Substitutions in a minibinder against a DnaD domain-containing protein

An aspartate sits among glutamates on a helix of the target, a DnaD domain-containing protein from Bacillota. Beside this acidic patch run strands rich in hydrophobic residues, and the starting design, a 93-residue minibinder, lays its own strands across both surfaces. All structures and binding outcomes here come from computation, and none from measurement.

Target sequence: MAKKDPWNEPWFNQVAWLFAHLEDLHLDAREALIALLILDANAHNLPISPEVFAAKAKISEEEVDTIFNILSSRGYLKIDVVQGKVCFLMDGLMKNANPSGVSLSKSIISDFEEEFGRDLSVFEMQKILDLCETFGERQVVCALNEAVVYDKKSLNYIENVLVSWRNKGLSTEELESGKR

Starting binder: GDEELEDFINDIIATSLREVLGRRYRDVDDPDGQVDSEGALARIYRRFKWKGKTVRAYMVVVPDPDDPDAVLVALVLQIDGENIPRNRRFRRQ

Here is the predicted structure of the unmutated complex.
Amino acid sequence: MAKKDPWNEPWFNQVAWLFAHLEDLHLDAREALIALLILDANAHNLPISPEVFAAKAKISEEEVDTIFNILSSRGYLKIDVVQGKVCFLMDGLMKNANPSGVSLSKSIISDFEEEFGRDLSVFEMQKILDLCETFGERQVVCALNEAVVYDKKSLNYIENVLVSWRNKGLSTEELESGKR
Amino acid sequence: GDEELEDFINDIIATSLREVLGRRYRDVDDPDGQVDSEGALARIYRRFKWKGKTVRAYMVVVPDPDDPDAVLVALVLQIDGENIPRNRRFRRQ
Repeated sequence: MAKKDPWNEPWFNQVAWLFAHLEDLHLDAREALIALLILDANAHNLPISPEVFAAKAKISEEEVDTIFNILSSRGYLKIDVVQGKVCFLMDGLMKNANPSGVSLSKSIISDFEEEFGRDLSVFEMQKILDLCETFGERQVVCALNEAVVYDKKSLNYIENVLVSWRNKGLSTEELESGKR
Repeated sequence: GDEELEDFINDIIATSLREVLGRRYRDVDDPDGQVDSEGALARIYRRFKWKGKTVRAYMVVVPDPDDPDAVLVALVLQIDGENIPRNRRFRRQ
């Protein structure tokens, strides 16, 4: 019988947990601060306000929006709509923490299998890993998402997208913000 | 303008559904692989400008349990801190 995740128990201190496990998460300083602000707002039943978060973090509202999408793409944040209310669910932080530096490469393969709707061959998995080595895992995820949007779910298409972005000189941050 | 707002909402929903169309075809073969752990086909967050205001759309798309060719859409449009909820049902085009 699987033990219940304590994340939502009234006694559980989500903010303290995040501070204690920062090294187990793929978060830079700004991403961690926004995650902490979400947890604090949830704990006090305050609305999530990108304007307030931007002011507190001294970054633009556009950058806050970008960080929300980054947290979502990494499985840390799920935005839900229940009975006309927006909920920023963060239990994904605990579910996806990676203690002791365990590789995240299995996560990218799972993303591709989910979007392609099938298991990948060994050759396909190796191709994806080669693309991650060449372009970086974050850009490959962006290209997968692009392929899903246009229903072009092939590795040849995804590679062509990555090459095109490199030729345009687009940074990982620009691509994650939706620049093309 | 209430009619203008409804047109804008319908445009957001239509655009968002067109963007996720490619994911829809996978639901038939692996339902656990097609939805996330909370049952959603898609979770969409977009920021827009409308009549000089920043508008945020939060949208969740789930399968219609009664029709495999349909989806249910729950949307909250946030304008000036006010949440404007809408629910829609769409059949695959």

Each step makes one substitution in the running best and is judged against it. At first, the running best is the starting design.

1. The binder's Arg26 lies on its first strand and makes no lasting contact with the target. If we put lysine in place of Arg26, should we expect the binder to improve? No, expect no meaningful change. Lysine also stays clear of the target and keeps the positive charge, so the interface probably sees little difference. The starting design stays.

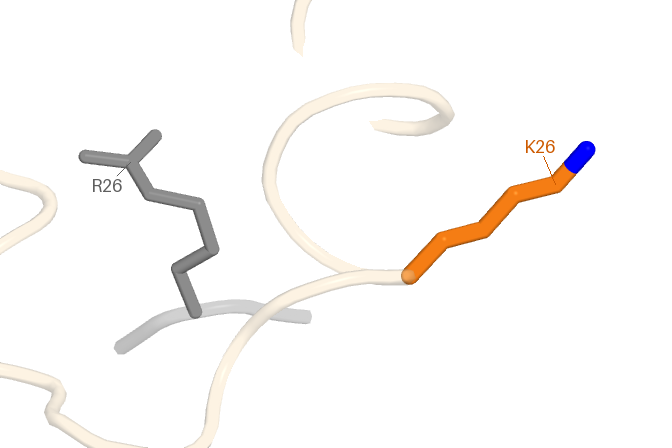
Lysine in place of binder Arg26, with the old side chain gray, the new one orange and no target residue (blue in these close-ups) near enough to draw. The close-ups each come from a single predicted structure, whose polar contacts are dashed; the text counts only contacts that most of the models share.

2. The binder's Arg23, in a loop, also has no steady partner on the target. What does lysine in place of Arg23 do to the predicted strength of the complex? Nothing notable. The lysine finds no partner either, and the substitution is set aside.

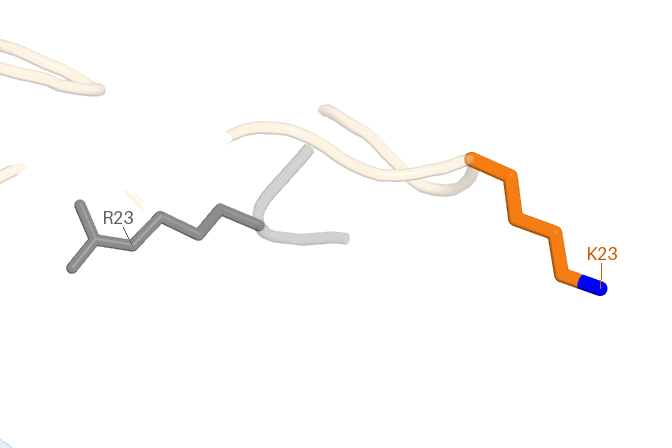
Lysine in place of binder Arg23, with no target residue close enough to show.

3. Arg47, on the binder's second strand, rests against the target's Glu62 and Asp65 and forms a salt bridge with Asp65. Estimate whether histidine in place of Arg47 improves, impairs or maintains binding. It likely maintains it, by prediction. Histidine still leans on Asp65, but the salt bridge and the Glu62 contact are gone, which suggests that both are dispensable here. Arg47 stays.

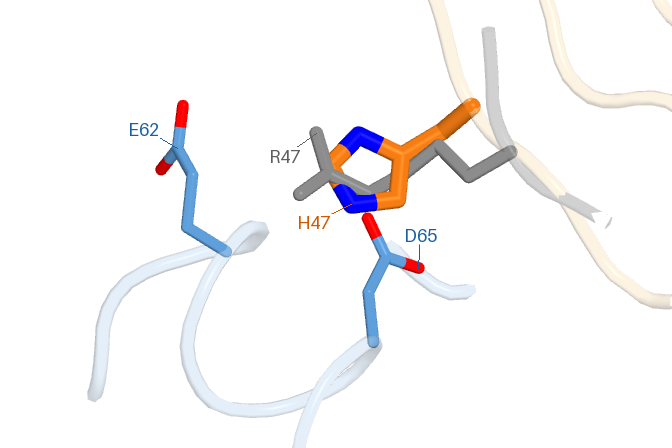
Histidine in place of binder Arg47, with the target's Glu62 and Asp65.

4. Tyr45, on the same binder strand, hydrogen bonds to the target's Asp65 and nestles against Asp65, Phe68 and Ile79. What would you expect with alanine in place of Tyr45? Expect roughly unchanged binding. Alanine only grazes Ile79, and the binder shifts. Its Gln34 meets the target's Gln83, its Ser37 trades a hydrogen bond to the target's Lys78 for one to Asp80, its Arg43 nears the like-charged Lys78, and its Arg47 no longer rests on Asp65. The new contacts may offset the loss of the ring. The substitution is not kept.

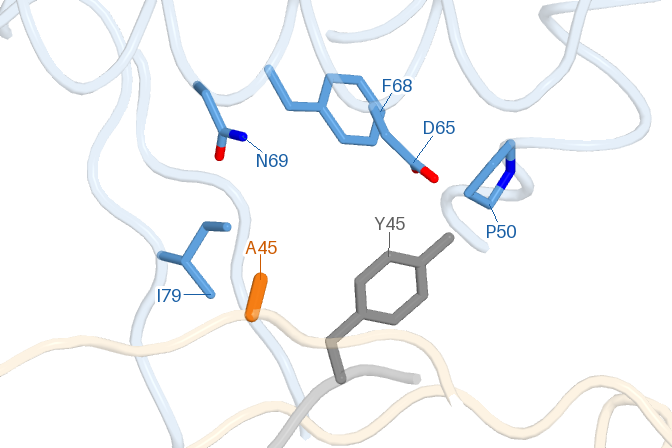
Alanine in place of binder Tyr45, with the target's Pro50, Asp65, Phe68, Asn69 and Ile79.

5. Return to the binder's Arg47, which touches the target's Glu62 and pairs with Asp65. With proline in place of Arg47, should we expect an improvement? No, expect a large decline. The complex can no longer be modelled with confidence. Histidine gives up the salt bridge without harm, so the backbone is the likelier cause: proline has no amide hydrogen and fits poorly in a strand. Arg47 is retained.

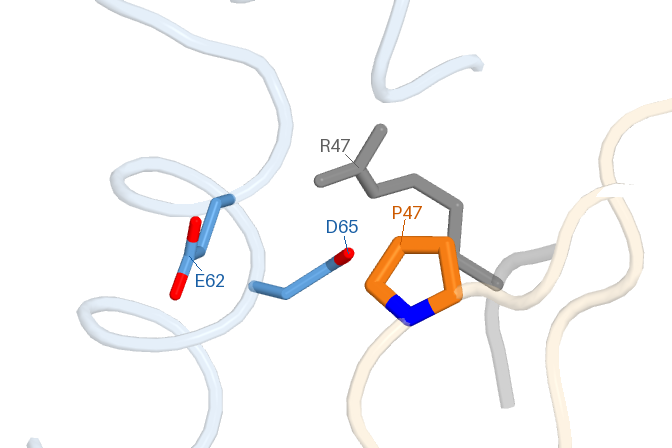
Proline in place of binder Arg47, with the target's Glu62 and Asp65.

6. Gly33 sits in a binder loop, with no persistent target contact. What does aspartate in place of Gly33 do to modelled binding? It leaves it about the same. The aspartate engages nothing on the target, and the loop seems to accept a side chain here. The running best is unchanged.

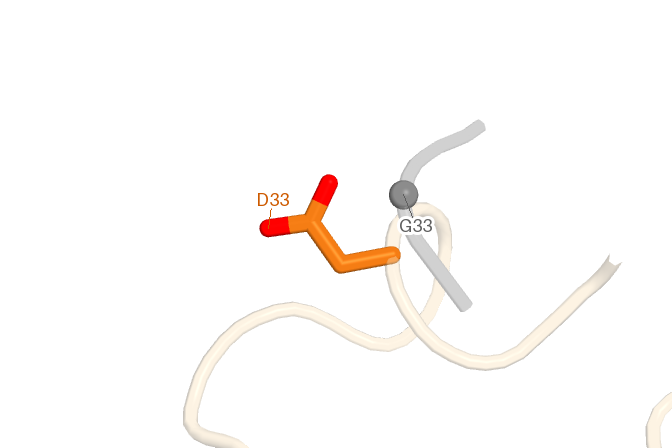
Aspartate in place of binder Gly33, with no target residue in drawing range.

7. Arg56, on the binder's third strand, lies against the target's Pro50 and forms salt bridges with Glu51, Glu61 and Asp65. Does glutamate in place of Arg56 improve, impair or maintain predicted binding? It likely impairs it. No reliable placement of the binder emerges. A negative charge among those acidic residues would turn attraction into repulsion, which plausibly explains the decline. Arg56 stays.

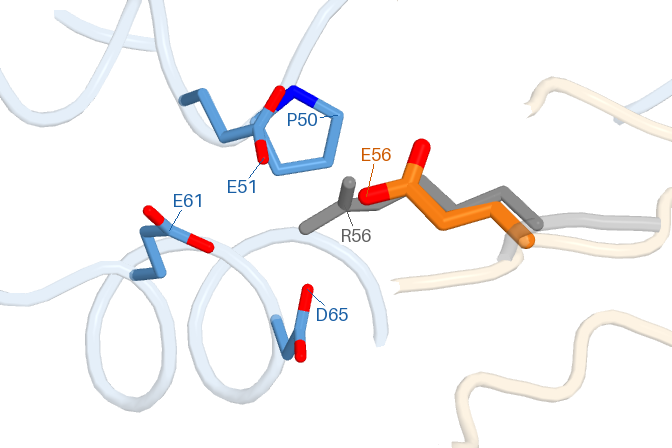
Glutamate in place of binder Arg56, with the target's Pro50, Glu51, Glu61 and Asp65.

8. Further along that binder strand, Tyr58 presses on the target's Ile79, Val86 and Phe88. What would you expect from glutamate in place of Tyr58? Expect much weaker binding, and the modelled arrangement becomes uncertain. Glutamate probably cannot cover this hydrophobic patch as an aromatic ring does, and burying its charge there would be costly. The substitution is dropped.

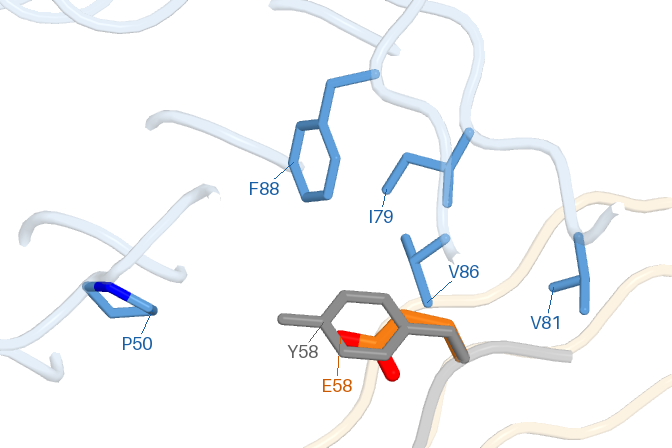
Glutamate in place of binder Tyr58, with the target's Pro50, Ile79, Val81, Val86 and Phe88.

9. Glu19 belongs to the binder's first helix and has no regular contact with the target. Should we expect valine in place of Glu19 to improve the binder? No, expect a steep decline, with no dependable model of the complex. The contacts do not explain this. Valine is a poorer helix former than glutamate and may unsettle the binder's fold, though that is conjecture. Glu19 stays.

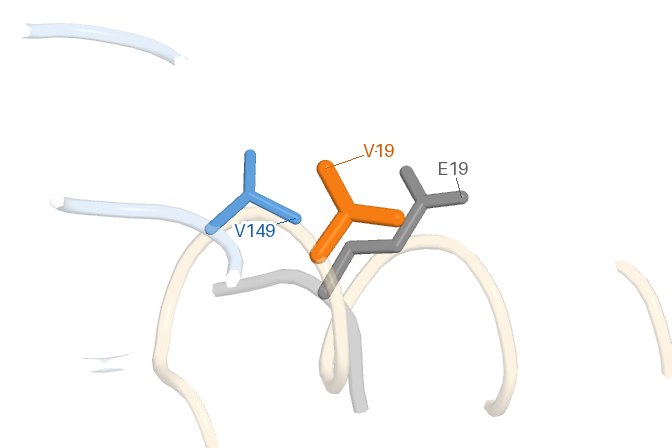
Valine in place of binder Glu19, laid onto the earlier design's pose, with the target's Val149.

10. Val60, on the binder's third strand, touches the target's Asp80 and Val81. What does histidine in place of Val60 do to the computed strength of the complex? Nothing notable. Histidine rests on Val81 and hydrogen bonds to its backbone, but leaves Asp80. As the binder shifts, its Ser37 switches from the target's Lys78 to Asp80, while its Arg43 approaches Lys78 and loses a hydrogen bond to the backbone of the target's Ile79. Gains and losses seem to cancel, and Val60 remains.

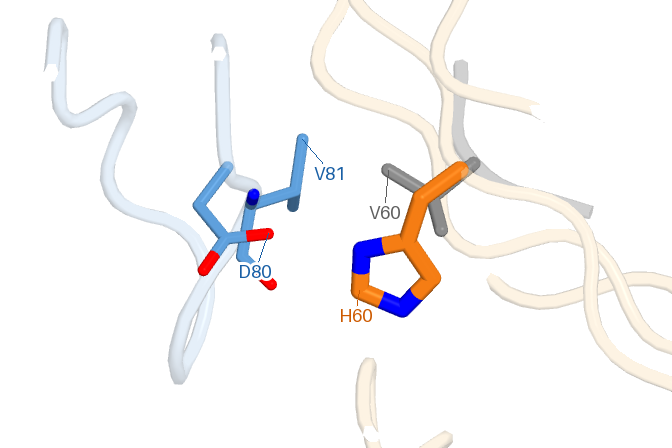
Histidine in place of binder Val60, with the target's Asp80 and Val81.

11. Pro85, on the binder's fifth strand, sits against Gly84 in a target loop. Estimate how serine in place of Pro85 affects binding. It is predicted to maintain it. Serine only brushes Gly84, so close packing at this spot probably contributes little. The starting design is still the running best.

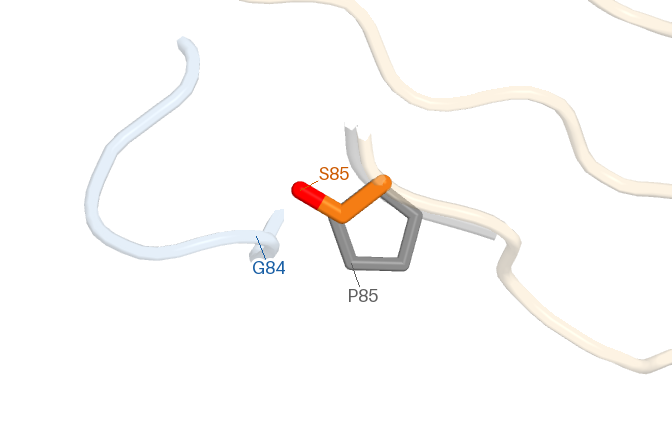
Serine in place of binder Pro85, with the target's Gly84.

12. Gln34, in a binder loop, has no settled contact with the target in the running best. What would you expect from glutamate in place of Gln34? Expect stronger binding, probably. Glutamate lies against the target's Gln83. The binder's Ser37 moves its hydrogen bond from the target's Lys78 to Asp80, and its Arg43 comes close to Lys78. The Gln83 contact may steady the loop, but similar rearrangements bring no gain in step 4, so the contacts are an incomplete explanation. This design becomes the running best.

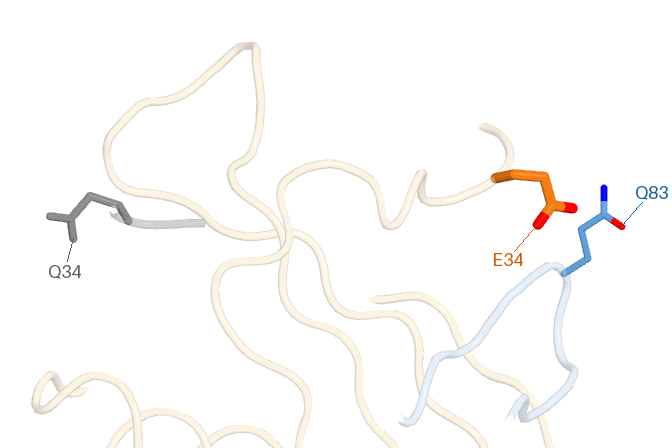
Glutamate in place of binder Gln34, with the target's Gln83.

13. The binder's Tyr45 still hydrogen bonds to the target's Asp65 and fits against Asp65, Phe68 and Ile79. With histidine in place of Tyr45, should we expect the binder to improve? Yes, improvement is expected. Histidine keeps those contacts and adds a hydrogen bond to the target's Asn69, while the binder's Arg56 settles against Asp65. Since alanine is tolerated here, bulk alone seems to matter little. The gain more likely comes from a compact ring whose nitrogens suit the polar side of this site. His45 joins Glu34 in the running best.

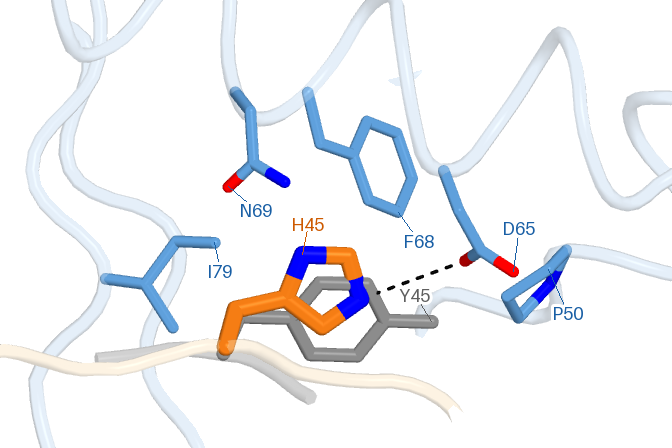
Histidine in place of binder Tyr45, with the target's Pro50, Asp65, Phe68, Asn69 and Ile79.

14. Ser37, in a binder loop, now hydrogen bonds to the target's Asp80. What does lysine in place of Ser37 do to the predicted strength of the complex? It weakens it. Lysine forms no salt bridge with Asp80, and instead lies along the target's Val81 and hydrogen bonds to its backbone. The binder's Val76 also meets Val81. These contacts apparently fail to repay the lost bond to Asp80, perhaps because a long, flexible side chain holds the loop less firmly. Ser37 is retained.

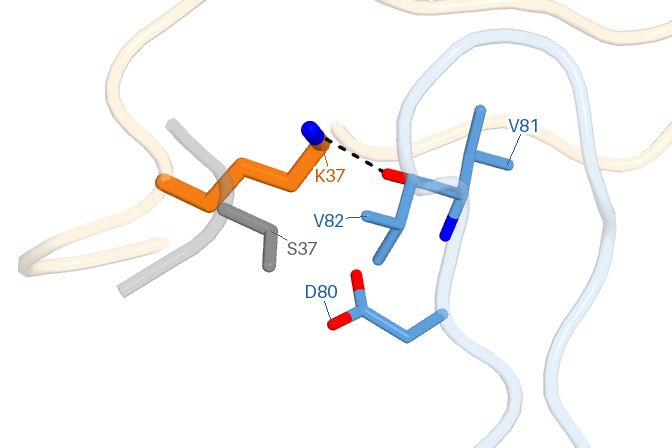
Lysine in place of binder Ser37, with the target's Asp80, Val81 and Val82.

15. Next door in the binder loop, Asp36 makes no sustained contact with the target. Does serine in place of Asp36 improve, impair or maintain predicted binding? It likely improves it. Serine has no steady target partner either, so the contacts offer no explanation. Removing a negative charge may help against an acidic target, or the loop may simply prefer serine. The substitution is carried forward.

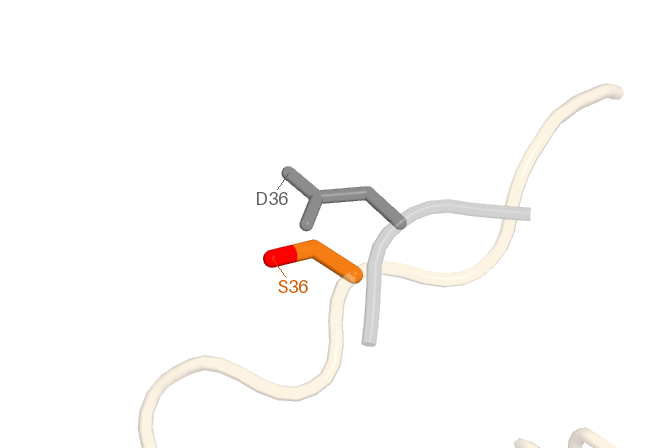
Serine in place of binder Asp36, with no target residue near enough to appear.

The overall best design carries glutamate in place of Gln34, serine in place of Asp36 and histidine in place of Tyr45. It is predicted to bind far better than the starting design, and its interface is modelled with confidence.

Final binder: GDEELEDFINDIIATSLREVLGRRYRDVDDPDGEVSSEGALARIHRRFKWKGKTVRAYMVVVPDPDDPDAVLVALVLQIDGENIPRNRRFRRQ

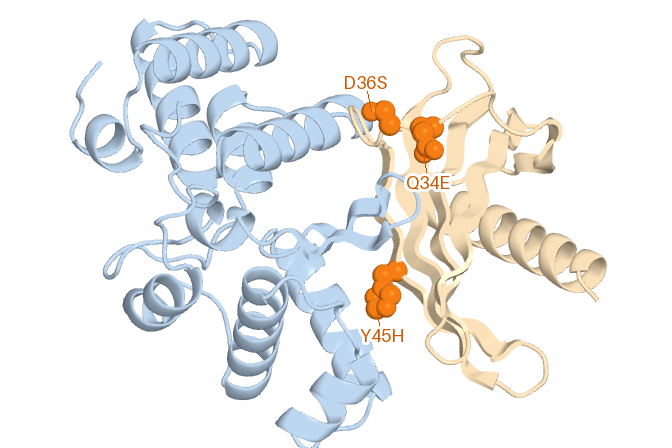
The whole final complex, with the target pale blue, the binder pale orange and the side chains that differ from the start as orange spheres.

Against this target, the predictions favor a binder that pairs positive charge with the acidic patch and covers the hydrophobic strands beside it. The clearest supports are binder Arg56, facing the target's Glu61 and Asp65, and the aromatic binder Tyr58, on Ile79, Val86 and Phe88. At binder position 45 they favor histidine, which packs against the target's Phe68 and Ile79 while hydrogen bonding to Asp65 and Asn69. In the binder loop they favor Glu34 against the target's Gln83, serine at 36 and a small hydrogen-bonding residue at 37 for the target's Asp80. The binder's Arg43 also pairs with Asp80, and its Ala74 and Val76 add nonpolar contact along the target's strands, though none of these is varied. Binder positions 47, 60 and 85 appear to allow some latitude. The predictions disfavor glutamate at binder positions 56 and 58, proline in the strand at 47, lysine at 37 and valine at 19, even though that helix position makes no steady contact with the target.